# Antibody variants against a DUF1499 domain-containing protein

Target, a DUF1499 domain-containing protein from unclassified Endozoicomonas: MSCPDTPNCVSSQATGDQYIAPLVAPESTSKSNTPEIKQTLIDILSRWPRTEVTSNKNNIITAVISSRWMGFKDDLVLVVNNDESVDVRSSSRTGHYDFGVNRERVEELRGDLTR

Starting antibody Fv, numbered sequentially along each chain: VH: QVQLQESGPGLVKPSETLSLTCTVSGGSIIVRDVYWGWIRQPPGKGLEWIGSISHTGTTLYNPSLKSRVTISVDTSKNQFSLKMNSMTAADTAVYYCARVGILDEGSEDVNFYLAFPYWGQGTLVTVSS VL: QSALTQPPSVSGAPGQRVAISCTGSSAIDDDGNYVHWYQQLPRTAPKLLIYGNSKRASGVPDRFSGSQSGTSASLVITGLQPEDEADYFCQSLDSRLRSLVFGTGTKVTVL

Predicted starting complex, target first:
């Protein structure tokens, strides 16, 4: 999961300004398996406004968020790893600069996981 | 209605660090889809956005100022803060805190606008020896 | 470092129409970023008038209107009144500067 050169994407597999840390399971559930973490992420995303989970096949979750203005979409990709980490990419389909919205989305998800 | 109030010293010596705090009242600082920002205005001149922060701590800075600016948030105090290093006479200005963002929900579509709907009253910061 | 240019001043008699332009190449036309407008009365903070090019903020009289076309945005005041004497600023996101940017400002004088 890489980012294009535009400043409207963050990824746990990117470098520099586009890097964002992978998500991790909360410490209180550190013994949980991959299916429990995946279902928790799906449950969180299902409660988010303007968010549609578009796929949850295998260990990959995809969602689309309508986040800036009419007609614009952001894509969220989550890959749940066996080591309880979750690789992530959040990116805008259009435009050049996202004013940090894609980074904030991932940080909101990180916060929701620890609650 | 949300209200914002700046606090901090009005006088800063050259080369020293400006430290300002904005207290949010009439509502929580923990709001999704908005940011909390700092803007400055030299006397008799225009407005310059300094930077913004979300309730999760995600910061964005004006690239021309980024090397000497730090914005932080303390959600337990309903406050966010500005630190600006290496102040010079050119930094003399009225400093405003403001809310950044308008979420305009329609019946089927939602629009987000990067505008400043709420402003503090401003505080003058003078940089002088 | 403003990417948004406004005339320094405009004037009109009471009851007349004045228009304020806001021009910026990368902020207005290339990325579809919205233009917002503020009124600043002497010794006060700016007040939001117009957002999203043309939407009036709550409590703003309908004699204030905004529009955008090409590389330019415009604020129009019809039925000019003495209390409209103020500074007016446009504002947008400039995606190339990665910055929220304000226009250079326009002083409106009521004759």
């Amino acid at each position: 999961m890489s980012c294009p050169d535009t400043p409207n994407c963050v990824s746990s597999q990117a470098t520099g300004d586009q890097y964002i840390a992978p998500l991790v399971a909360p410490e209180s559930t550190s013994k949980s398996n991959t299916p429990e973490i995946k279902q928790t992420l799906i449950d969180i995303l299902s409660r988010w406004p303007r968010t549609e989970v578009t796929s949850n096949k295998n260990n990959i979750i995809t969602a689309v968020i309508s986040s800036r203005w009419m007609g614009f979409k952001d894509d969220l990709v989550l890959v749940v790893n066996n080591d309880e980490s979750v690789d992530v990419r959040s990116s805008s389909r259009t435009g050049h600069y996202d004013f940090g919205v894609n980074r904030e989305r991932v940080e909101e998800l990180r916060g929701d996981l620890t609650r | 209605q949300v209200q914002l109030q700046e606090s901090g010293p009005g006088l800063v010596k050259p080369s020293e660090t400006l430290s300002l705090t904005c207290t949010v009242s009439g509502g929580s600082i923990i709001v999704r889809d908005v940011y909390w920002g700092w803007i400055r205005q030299p006397p008799g001149k225009g407005l310059e956005w300094i930077g913004s922060i979300s309730h999760t701590g995600t910061t964005l800075y004006n690239p021309s100022l980024k090397s000497r600016v730090t914005i932080s948030v303390d959600t337990s105090k309903n406050q966010f803060s500005l630190k600006m290093n290496s102040m010079t006479a050119a930094d003399t200005a009225v400093y405003y805190c403001a809310r950044v963002g308008i979420l305009d929900e329609g019946s089927e579509d939602v629009n987000f606008y990067l505008a400043f709907p709420y402003w503090g009253q401003g505080t003058l910061v003078t940089v002088s020896s | 470092q403003s990417a948004l240019t406004q005339p320094p001043s405009v004037s009109g008699a009471p009851g007349q129409r004045v228009a304020i332009s806001c021009t910026g190449s990368s902020a207005i036309d290339d990325d579809g970023n919205y233009v917002h407008w503020y009124q600043q009365l002497p010794r006060t903070a700016p007040k939001l008038l117009i957002y999203g090019n043309s939407k009036r903020a709550s409590g703003v009289p309908d004699r204030f209107s905004g529009s955008q076309s090409g590389t330019s945005a415009s604020l129009v005041i019809t039925g000019l009144q003495p209390e409209d004497e103020a500074d007016y600023f446009c504002q947008s996101l400039d995606s190339r500067l990665r910055s929220l940017v304000f226009g250079t400002g326009t002083k409106v004088t009521v004759l």

All structures and outcomes are computational predictions, untested by experiment.

## Heavy-chain Y35H and L114M

With heavy-chain Y35H and L114M, predicted affinity declines sharply from the starting design. Y35 (CDR-H1) and L114 (CDR-H3) both pack against target F99, and Y35 also hydrogen-bonds to its backbone. The variant cannot be placed reliably, perhaps because this hydrophobic enclosure is disturbed. The starting design remains the current lead.

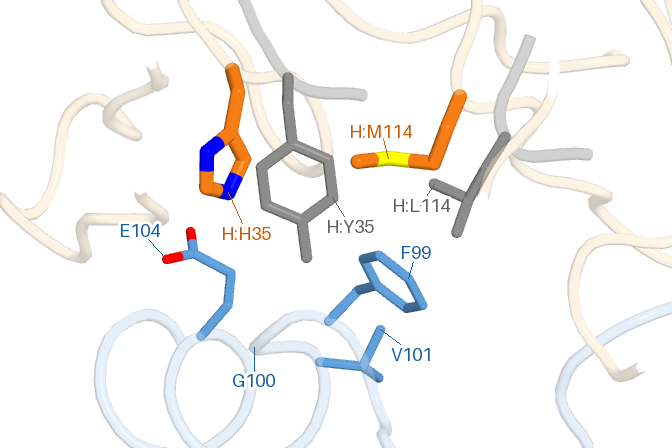
Heavy-chain Y35H and L114M (old side chains gray, new orange) beside target F99, G100, V101 and E104 (blue). Only one of the repeated predictions is pictured each time, with dashes for its possible hydrogen bonds; the text goes by what most predictions agree on, which may be fewer bonds.

## Heavy-chain L60Q

Carrying heavy-chain L60Q, the antibody is predicted to bind better and becomes the current lead. In CDR-H2, glutamine keeps leucine's contacts with target F99 and G100, and adds packing and a hydrogen bond to target Y97, which plausibly explains the gain. Heavy-chain S52 and V100 also come against F99, while heavy-chain Y35 loses its hydrogen bond and T56 its contact with target E108.

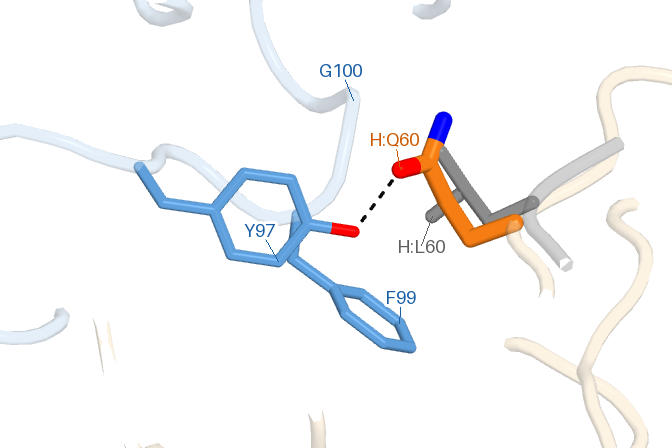
Heavy-chain L60Q with target Y97, F99 and G100.

## Light-chain L93Y and R98V

When light-chain L93Y and R98V are introduced, the modelled complex is much weaker. Both original CDR-L3 residues lie against target Y97, and R98 also reaches target P7. No dependable binding mode emerges; tyrosine may crowd the site, or valine may be too short.

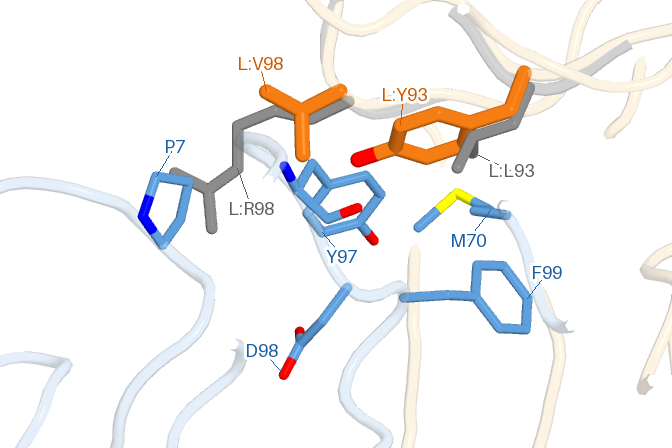
Light-chain L93Y and R98V, overlaid on the earlier pose, near target P7, Y97 and F99.

## Heavy-chain Y35V and V110D

Once heavy-chain Y35V and V110D are introduced, the antibody becomes a far weaker predicted binder. The swaps remove a ring from target F99 and put a charge where CDR-H3 packs against target R50. Aspartate could in principle pair with arginine, but the complex is too uncertain to show this or to separate the two effects.

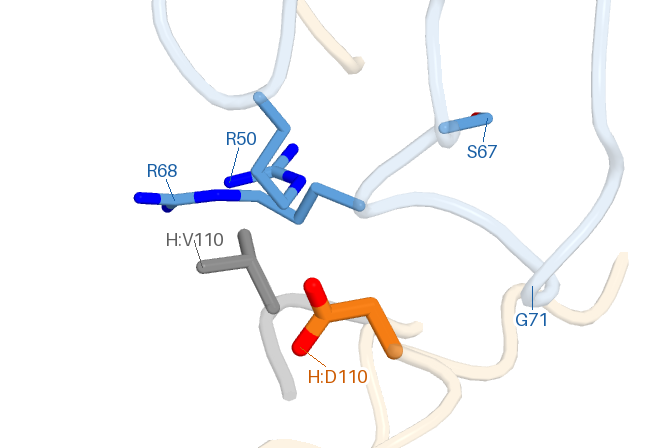
Heavy-chain V110D with target R50, S67 and R68.

## Heavy-chain L114G and light-chain R98N

The variant with heavy-chain L114G and light-chain R98N has a much lower computed affinity than the current lead. Glycine removes a side chain from target F99, and asparagine shortens one that spans target P7 and Y97. Lost packing at either site could explain why no convincing complex forms.

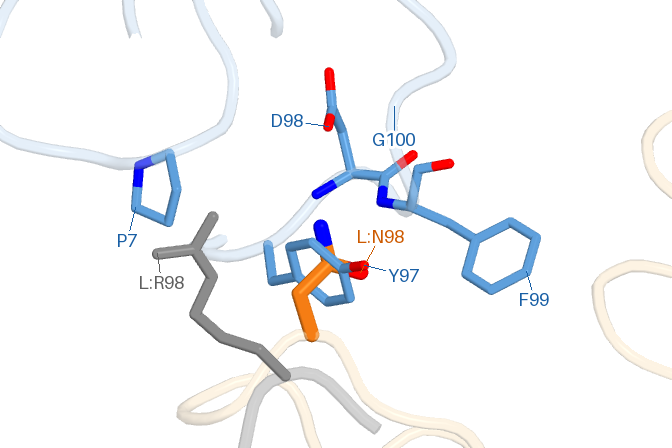
Light-chain R98N, overlaid on the earlier pose, near target P7 and Y97.

## Light-chain D31Y

Light-chain D31Y is predicted to be neutral for binding. In CDR-L1, tyrosine retains aspartate's contact with target G95 and adds one with target F72. The extra aromatic packing brings no evident benefit, and the swap is not kept.

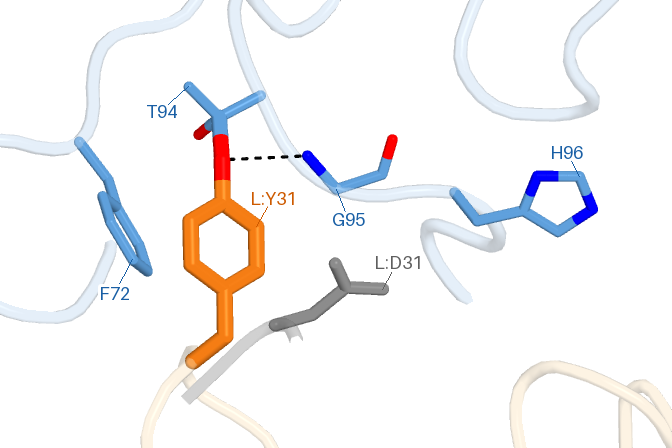
Light-chain D31Y with target F72, G95 and H96.

## Heavy-chain F112L and light-chain L93Q

For heavy-chain F112L with light-chain L93Q, the prediction is a large decline in affinity. F112 (CDR-H3) only grazes target R68 in the current lead, whereas L93 rests against target Y97. The variant's position is unresolved. Glutamine may be too polar beside that ring, or F112 may support its own loop.

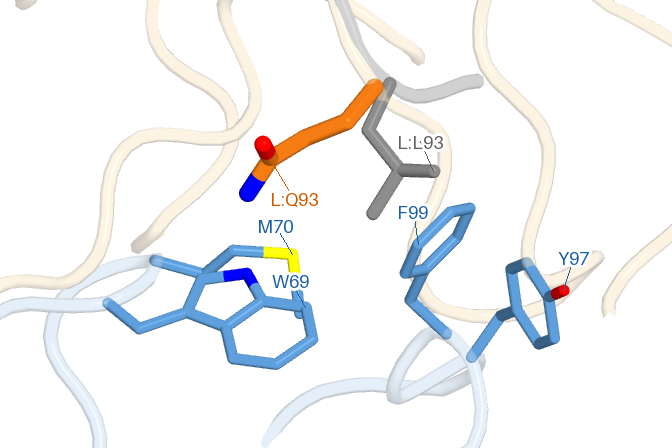
Light-chain L93Q, overlaid on the earlier pose, near target M70, Y97 and F99.

## Heavy-chain N111D

Carrying heavy-chain N111D, the antibody is expected to bind like the current lead, which stays in place. This CDR-H3 residue goes from packing against target R68 to brushing it, without forming a salt bridge. Heavy-chain D33 loses its salt bridge to target R50, and heavy-chain R32 approaches the like-charged target R115, at no apparent net cost.

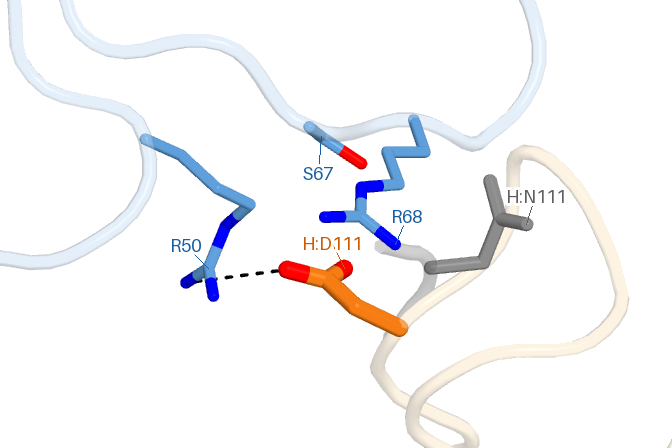
Heavy-chain N111D with target R50, S67 and R68.

## Light-chain G32I and Y34M

When light-chain G32I and Y34M are introduced, the predicted complex is tighter, and both CDR-L1 swaps are carried forward. Isoleucine packs against target F72, where glycine makes no lasting contact, while methionine retains little of tyrosine's contact with target M70. The new hydrophobic contact is a plausible contributor, but neither swap is tested alone.

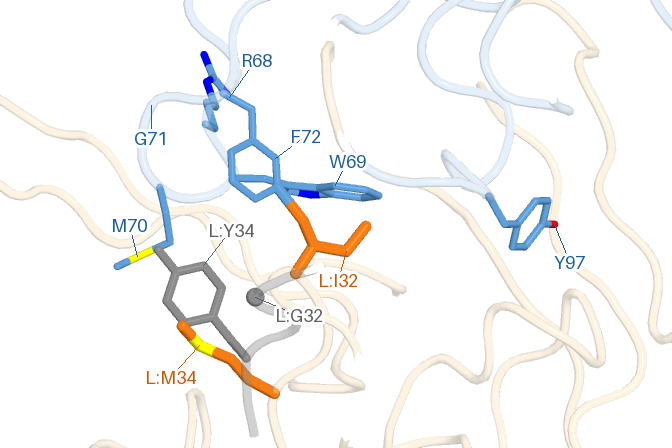
Light-chain G32I and Y34M with target W69, M70 and F72.

## Heavy-chain S54I and L103G

Once heavy-chain S54I and L103G are introduced, modelled binding becomes far weaker, with no trustworthy placement. S54 (CDR-H2) hydrogen-bonds to target E104, which isoleucine's side chain cannot do. L103 has no persistent target contact, but glycine there could loosen CDR-H3.

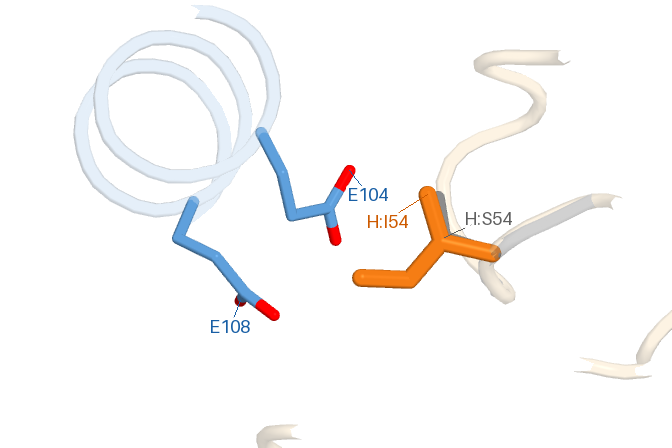
Heavy-chain S54I, overlaid on the earlier pose, near target E104 and E108.

## Heavy-chain Y113F

The predicted affinity of the heavy-chain Y113F variant is about that of the current lead. Neither ring engages the target consistently from this CDR-H3 position, so the hydroxyl appears dispensable. The swap is not adopted.

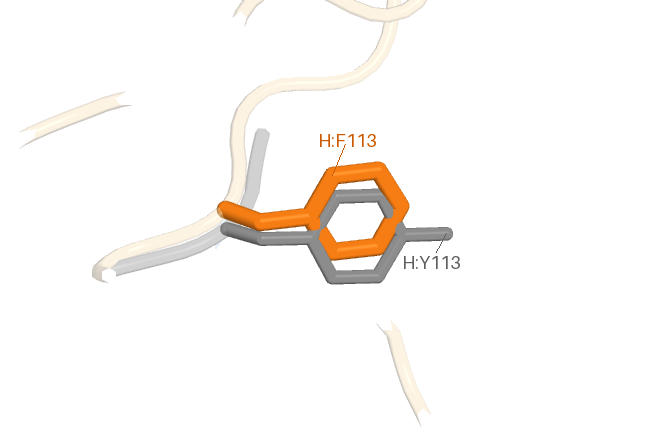
Heavy-chain Y113F, with no target residue close enough to draw.

## Heavy-chain N111Q and light-chain I32F

Heavy-chain N111Q with light-chain I32F is computed to be neutral for binding, and neither is retained. Asparagine skims target R68 and M70, and glutamine only R68. Phenylalanine trades isoleucine's contact with target F72 for T94 and G95, suggesting that this edge accepts more than one packing arrangement.

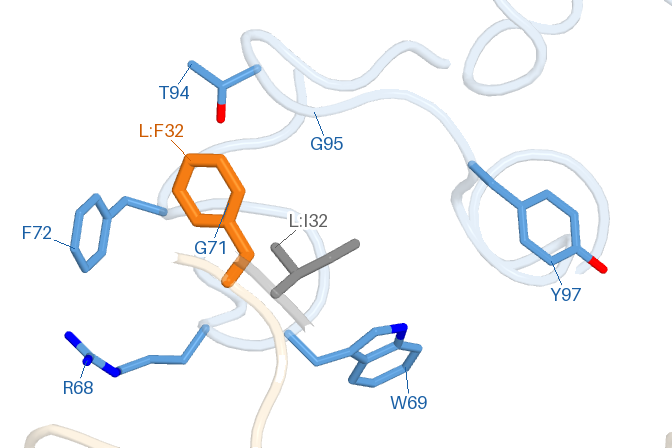
Light-chain I32F with target F72, T94 and G95.

## Heavy-chain Y35F and T58V

With heavy-chain Y35F and T58V, predicted affinity improves, and the variant becomes the current lead. Phenylalanine keeps a ring against target F99, shedding a hydroxyl when tyrosine's hydrogen bond is already gone. In CDR-H2, valine gives up threonine's hydrogen bond to target E104 but packs against E104 and E107 as well as R103. The carbon stems of these charged helical residues may suit a nonpolar neighbor, although either swap could drive the gain.

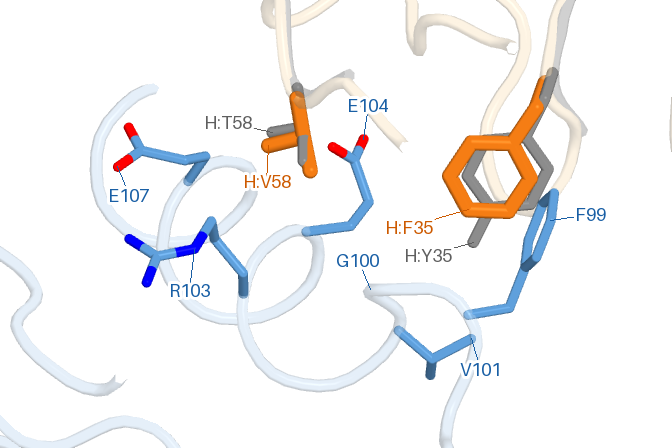
Heavy-chain Y35F and T58V with target F99, R103, E104 and E107.

## Heavy-chain S52D and N111Q

Carrying heavy-chain S52D and N111Q, the antibody is predicted to bind far worse and finds no well-defined orientation. Beforehand, S52 (CDR-H2) touches target F99 and N111 touches target R68. Burying a charge beside F99 could be costly, and N111Q is tolerated in an earlier pairing, but S52D is never isolated.

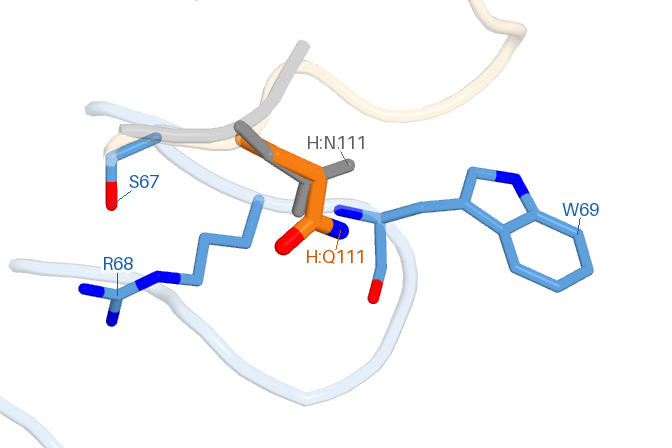
Heavy-chain N111Q, overlaid on the earlier pose, near target S67, R68 and W69.

## Light-chain R98K

When light-chain R98K is introduced, the modelled complex is about as tight as before, and arginine is kept. Lysine preserves the packing against target P7 and Y97, suggesting that a long side chain matters more than arginine's particular head group.

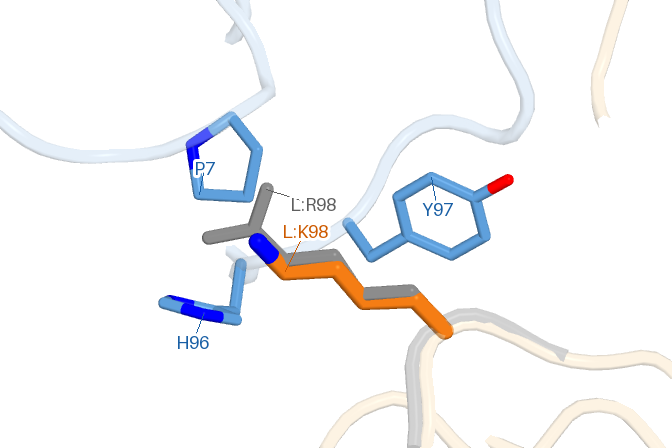
Light-chain R98K with target P7, H96 and Y97.

## Final design and target preferences

The best design combines heavy-chain Y35F, T58V and L60Q with light-chain G32I and Y34M. It is predicted to bind far better than the starting design, through a confidently modelled interface.

Final sequence: VH: QVQLQESGPGLVKPSETLSLTCTVSGGSIIVRDVFWGWIRQPPGKGLEWIGSISHTGVTQYNPSLKSRVTISVDTSKNQFSLKMNSMTAADTAVYYCARVGILDEGSEDVNFYLAFPYWGQGTLVTVSS VL: QSALTQPPSVSGAPGQRVAISCTGSSAIDDDINMVHWYQQLPRTAPKLLIYGNSKRASGVPDRFSGSQSGTSASLVITGLQPEDEADYFCQSLDSRLRSLVFGTGTKVTVL

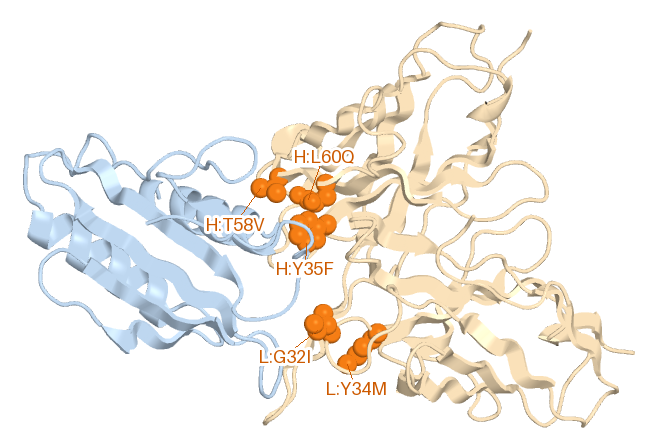
The final complex, with the target pale blue, the antibody pale orange and changed side chains as orange spheres.

The predictions favor a close, uncharged enclosure around target F99, formed by heavy-chain F35, W49, S52, Q60, V100 and L114 and light-chain L100, with a six-membered ring at heavy-chain 35. At target Y97, they favor a hydrogen bond from heavy-chain Q60, leucine at light-chain 93, and arginine or lysine at light-chain 98.

Along the target helix, the favored design hydrogen-bonds to E104 through heavy-chain S54 and T56 and to E108 through H55. Heavy-chain R32 pairs with target D112, and V58 supplies nonpolar packing. At the rim, light-chain I32 covers target F72, while light-chain 31 and heavy-chain 111 and 113 tolerate the swaps tried in at least one setting.

The predictions argue against shrinking the side chains around F99, placing a charge beside it, shortening light-chain 98, exchanging light-chain L93 for a bulkier or polar residue, and removing the heavy-chain S54 hydroxyl. Each caution comes from paired swaps, so the individual costs remain uncertain.